The target is the NIF system FeS cluster assembly NifU N-terminal domain-containing protein from the Terrabacteria group.

Target sequence: MSAYSDLVRDHFESPRNAGEIADADAVGYQTNPVCGDTMRLTLRMDDERIVAARFQTSGCPAAIAASSVCTEMIRGLSLEQAEALTRDDYTTALGGLPASKMHCSVLAADTVRAAAADYRSRNWP

Starting minibinder: MEIRIRDGNLLYIYWKMEDDYMMAIWDSETENFFRLYVVDNKATLYYDDPDSTEGVEFDFPAENEEEIRRKGFAVVREAYEAQKALERQ

Predicted starting complex, target first:
């Protein structure tokens, strides 16, 4: 019996958008110092909308799955819309996470916020 | 950079992010996941259990990426085999 949902296993074993965007328009980078989970998110932007997102994550299966689903959920959104996605949104999209792994969805949310901040700093009027 | 190689039920995963490295092995049948995180000639070996994550840190001298990858996979493979042997008892 698997401790992970089918969606977590799918996203972990076959991650979507793994990798990095060369010369990205925004970069988010976050680390959880307790477990060592690290996520790097690179975005291609068109007029404040996310047209492509790729991730590189070192971490447990839940962290990798959360990163993968995150890149799918934020594609097509404005930065404001992407920043509004919460830990619970990512967790629900994965069909739930073990209680000890809820921090993995927090990492995804924080990394999106870091990428948004990076984009705005590069494009400050 | 990420490389994934599947051999039956086993998935071997390699990440490189700037100067950070990860080598990992996942067994899809048992859901055992071992990963070695390497930076600055230090390594942390994690056993990722759905209920917990434990890490052991040790010195990991290596001269280049090829050596890091080769030695790193040897470490995670040994940990995986040891866990497999323990589970058969």
């Amino acid at each position: 019996m698997s401790a992970y949902s089918d969606l977590v296993r799918d996203h972990f074993e076959s991650p979507r958008n793994a990798g990095e965007i060369a010369d990205a328009d925004a970069v988010g980078y976050q680390t959880n110092p307790v477990c060592g989970d690290t996520m790097r998110l690179t975005l291609r932007m068109d007029d404040e909308r996310i047209v492509a997102a790729r991730f590189q994550t070192s971490g447990c299966p839940a962290a990798i799955a959360a990163s993968s689903v995150c890149t799918e959920m934020i594609r097509g959104l404005s930065l404001e819309q992407a920043e509004a996605l919460t830990r619970d949104d990512y967790t629900t999209a994965l069909g739930g996470l073990p209680a000890s792994k809820m921090h993995c969805s927090v990492l995804a949310a924080d990394t999106v916020r870091a990428a948004a901040a990076d984009y705005r700093s590069r494009n400050w009027p | 950079m990420e490389i994934r190689i599947r051999d039956g039920n086993l998935l071997y995963i390699y990440w490189k992010m700037e100067d950070d490295y990860m080598m990992a092995i996942w067994d899809s049948e048992t859901e055992n996941f071992f990963r070695l995180y390497v930076v600055d000639n230090k390594a942390t070996l994690y056993y990722d259990d759905p209920d917990s994550t434990e890490g052991v840190e040790f010195d990991f001298p290596a001269e280049n990426e090829e050596e890091i990858r080769r030695k790193g996979f040897a470490v995670v493979r040994e940990a995986y085999e040891a866990q497999k042997a323990l589970e058969r008892q």

All structures and outcomes described here are computed predictions about the interface, not measurements.

Problem: What is the binder edit D7I likely to do to binding?

Solution: Likely nothing. Neither aspartate nor isoleucine keeps a lasting contact with the target from this spot on the binder's first strand. The starting design remains the best so far.

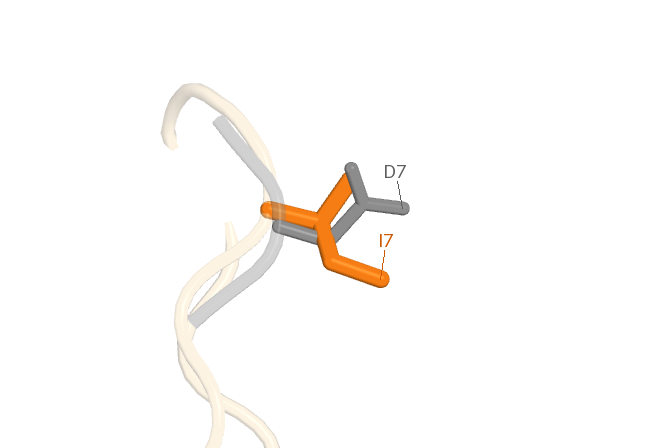
D7I, with no target residue near enough to draw; close-ups show the old side chain in gray, the new in orange and any target residues in blue. In every panel, a dashed line is a polar contact in that particular model; the text goes by what most predictions agree on, which may be fewer bonds.

Problem: Do D20Y and Y37K together damage the interface?

Solution: No, they likely benefit binding, and both are carried forward. On the binder's third strand, D20 only grazes target Y29, whereas Y20 hydrogen-bonds to target T38 and S58 and rests against the latter. On its fourth strand, Y37K gives up a faint touch on target S58. The new tyrosine's reach may explain the gain, but neither edit is tested alone.

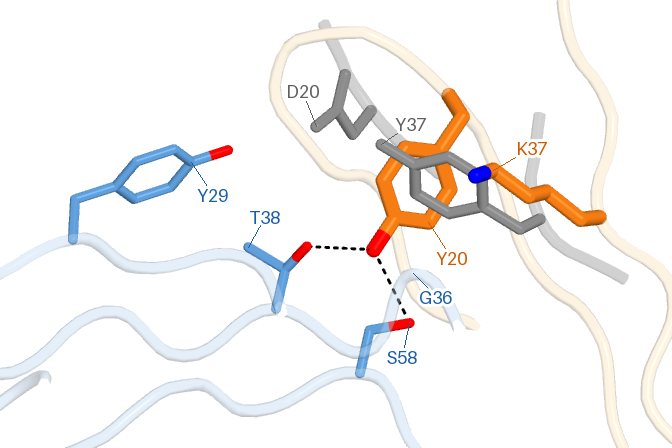
D20Y and Y37K with target Y29, G36, T38 and S58.

Problem: Is binding better after E31G, or not?

Solution: It is predicted to be worse, so E31 stays. This fourth-strand glutamate forms a salt bridge with target R9 and hydrogen-bonds to target S2 and the backbone of A3. Glycine has no side chain to do that work, which probably explains the decline.

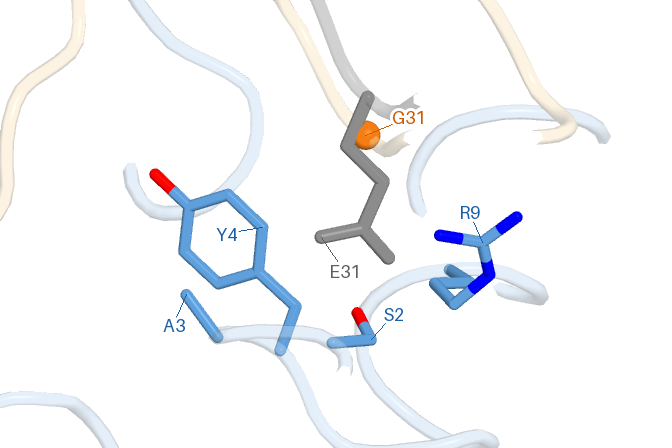
E31G with target S2, A3, Y4 and R9.

Problem: What are E2K and R35L likely to do to binding?

Solution: Likely diminish it greatly, and both are dropped. On the fourth strand, binder R35 pairs with target D37 and lies against G59, contacts that leucine loses. On the first strand, E2K removes a light touch on target T57. The binder also shifts, and its W15 loses a hydrogen bond to the backbone of target T57. This round cannot divide the blame between the edits.

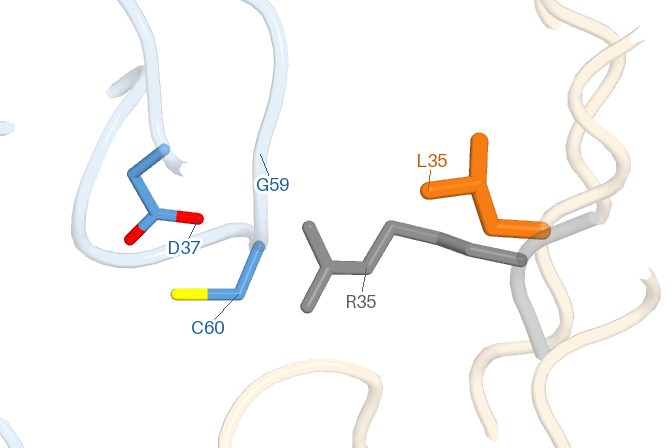
R35L with target D37, G59 and C60.

Problem: Does D49R harm the interface?

Solution: No, binding likely benefits, and the edit joins the best design so far. On the fifth strand, binder D49 only brushes target K101, while R49 hydrogen-bonds to it through the binder's backbone. Nearby, binder Y46, D48 and P50 gain contact with target C35, C60 and Y4, respectively. The arginine may therefore help indirectly, by seating this stretch better.

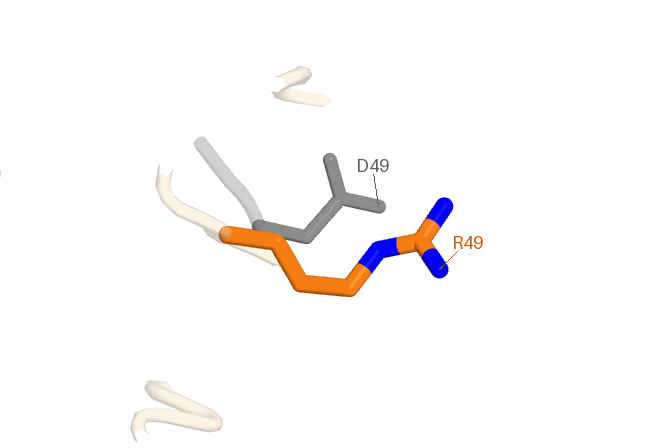
D49R, with no target residue near enough to draw.

Problem: Is binding better after E2R, or not?

Solution: It is predicted to be far worse, and E2 stays. A marginal contact with target T57 gives way to one with A18, and binder R6 loses a hydrogen bond to the backbone of target E13. These small changes hardly explain the drop, though reversing the charge may matter. The result suggests that E2K could have contributed to the earlier decline.

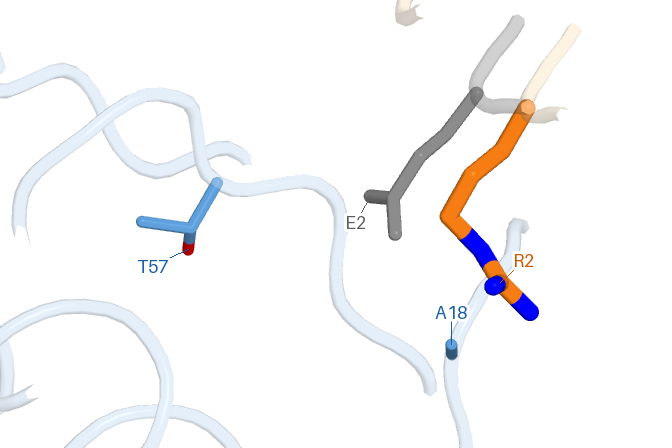
E2R with target A18 and T57.

Problem: How are E2G and R49E likely to affect binding?

Solution: They likely diminish it sharply, so neither is kept. Binder G2 has no stable target contact, and E49 loses the backbone hydrogen bond to target K101. An acid may be unwelcome near that lysine, which would also fit the earlier aspartate. However, every design lacking binder E2 has fared far worse, so either edit could be responsible.

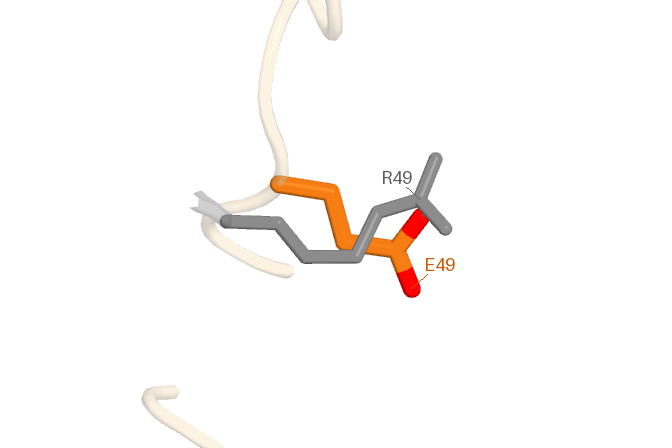
R49E, with no target residue close enough to show.

Problem: Does P50Y damage the interface?

Solution: Yes, binding likely suffers, and the proline stays. From a binder loop, P50 nestles against target A3 and Y4 while its backbone hydrogen-bonds to target S100. Tyrosine keeps none of this, and binder Y46 and D48 lose touch with target C35 and C60. The loop seems to sit less well with this particular replacement.

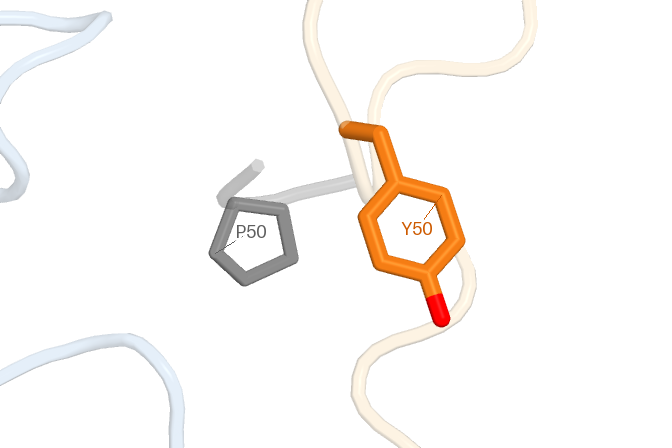
P50Y, with the old binder laid onto the new pose and no target residue near enough to draw.

Problem: Is binding better after W15L, or not?

Solution: Better, yes, by prediction, and L15 is carried forward. The second-strand tryptophan contacts target T57, S58 and I64 and hydrogen-bonds to the T57 backbone. Leucine gives up that bond and lies along target Q56, T57 and S58, while the backbone of binder K16 gains a hydrogen bond to Q56. A smaller side chain may let the binder and target strands fit together more closely.

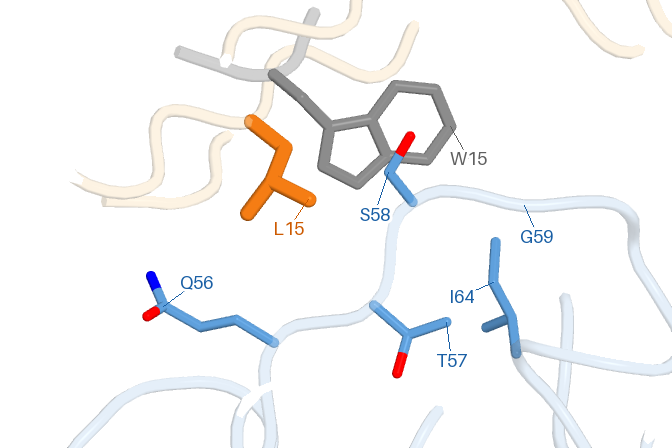
W15L with target Q56, T57, S58, G59 and I64.

Problem: What is F33M likely to do to binding?

Solution: Likely nothing, so F33 stays. At this fourth-strand position, phenylalanine and methionine both sit against target F12, C60 and P61. A flexible nonpolar chain apparently covers this hydrophobic patch about as well as a ring.

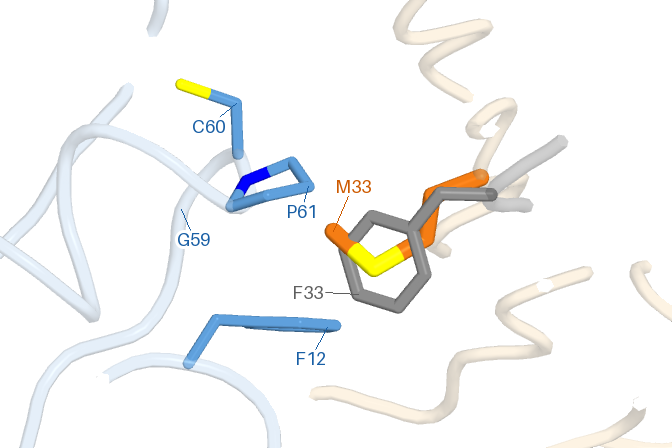
F33M with target F12, G59, C60 and P61.

Problem: Does R4V hurt the interface?

Solution: Yes, binding likely suffers, and the edit is dropped. From the first strand, binder R4 hydrogen-bonds to the backbone of target F12 and leans on P15. Valine is short, has no side-chain hydrogen-bond donor and loses both contacts. New contacts from binder M1 and L11 apparently do not compensate.

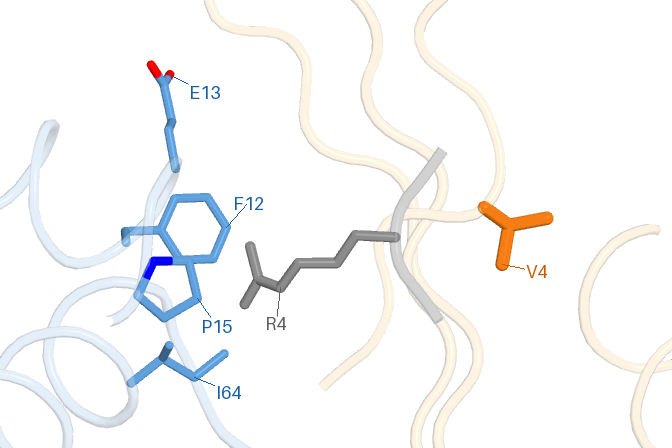
R4V with target F12, E13, P15 and I64.

Problem: Is binding better after K37H, or not?

Solution: Not better; it is predicted to be about the same, and K37 stays. The lysine only skims target G36, whereas histidine touches and hydrogen-bonds to target S58. Binder E18 also gains a salt bridge with target R40. The contacts do not explain why these additions bring no clear benefit.

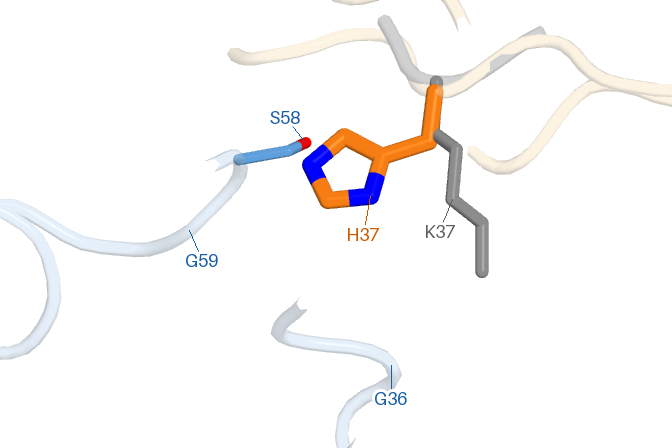
K37H with target G36, S58 and G59.

Problem: What effect is F33L likely to have on binding?

Solution: Likely little or none, and the best design so far is unchanged. Leucine still meets target C60 and P61 but no longer reaches F12. Taken with the methionine round, this suggests that the position accepts several sizeable nonpolar side chains.

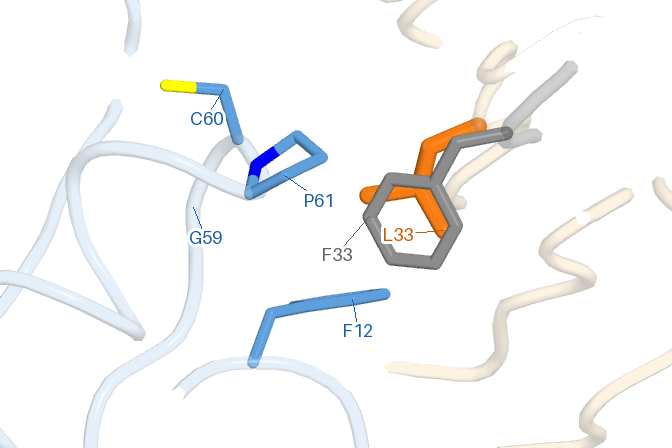
F33L with target F12, G59, C60 and P61.

Problem: Does Y20I damage the interface?

Solution: No, it likely benefits binding, and I20 is carried forward. The tyrosine hydrogen-bonds to target S58 and the backbone of G36, and rests on T38 and S58. Isoleucine keeps only the T38 contact, but binder M17 now also reaches target Y29, R40 and T57. A compact nonpolar residue may give that methionine room to settle, outweighing the lost hydrogen bonds.

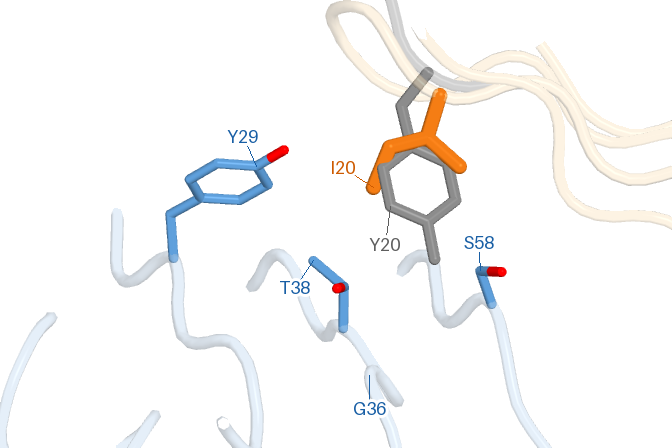
Y20I with target Y29, G36, T38 and S58.

Problem: Is binding better after E18V and R35S, or not?

Solution: Not better; it is expected to be roughly unchanged, and neither edit is kept. In a binder loop, V18 retains the glutamate's contact with target Y29 but loses its salt bridge to R40. Binder S35 loses the arginine's links to target D37 and G59, while binder K37 gains a hydrogen bond to target T38. Both salt bridges appear dispensable here, although the edits could be offsetting each other.

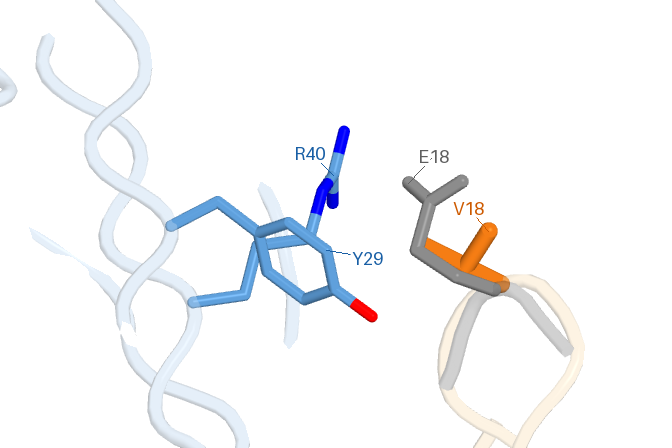
E18V with target Y29 and R40.

Problem: What is P50W likely to do to binding?

Solution: Likely nothing, so P50 stays. Tryptophan preserves the contacts with target A3 and Y4 and the backbone hydrogen bond to S100, and also reaches target M1 and P98. Bulk alone therefore cannot explain the tyrosine result. Keeping the loop's contacts seems to matter more, though the two rounds start from different designs.

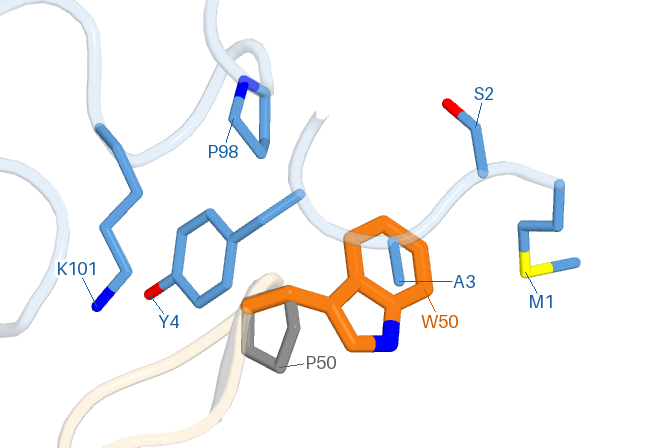
P50W with target M1, S2, A3, Y4, P98 and K101.

The best design overall carries W15L, D20I (by way of tyrosine), Y37K and D49R. Its interface is modelled with confidence, and it is predicted to bind far better than the start.

Final sequence: MEIRIRDGNLLYIYLKMEDIYMMAIWDSETENFFRLKVVDNKATLYYDRPDSTEGVEFDFPAENEEEIRRKGFAVVREAYEAQKALERQ

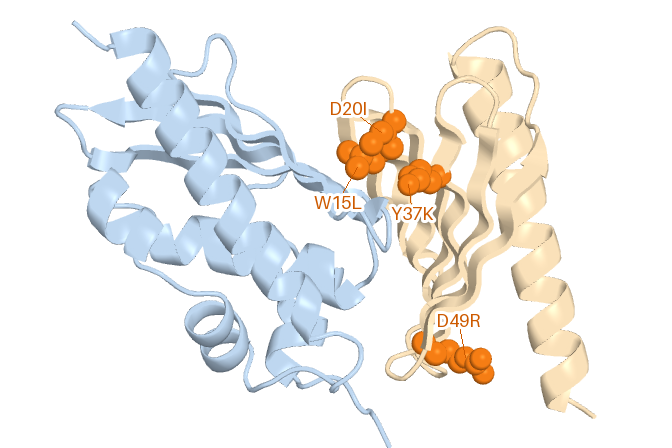
The whole final complex, with the target pale blue, the binder pale orange and the side chains that differ from the start as orange spheres.

Problem: What does this target want from a binder?

Solution: Along the target strands bearing T38 and Q56 to S58, the predictions favor compact nonpolar side chains at binder positions 15 and 20, leucine and isoleucine, beside a widely engaged M17. The target patch of F12, C60 and P61 accepts phenylalanine, methionine or leucine at binder position 33. Binder I13 and W26 also touch this patch, but are never varied.

Among the binder's polar residues, the predictions favor R4 reaching the backbone of target F12, E31 pairing with target R9, and R49 near target K101. They also favor keeping binder E2, despite its scant contact, and proline or tryptophan at position 50 against target A3 and Y4.

They disfavor a positive charge at binder position 2, valine at 4, glycine at 31, tyrosine at 50 and probably an acid at 49. Extra hydrogen bonds or salt bridges do not by themselves ensure better predicted binding.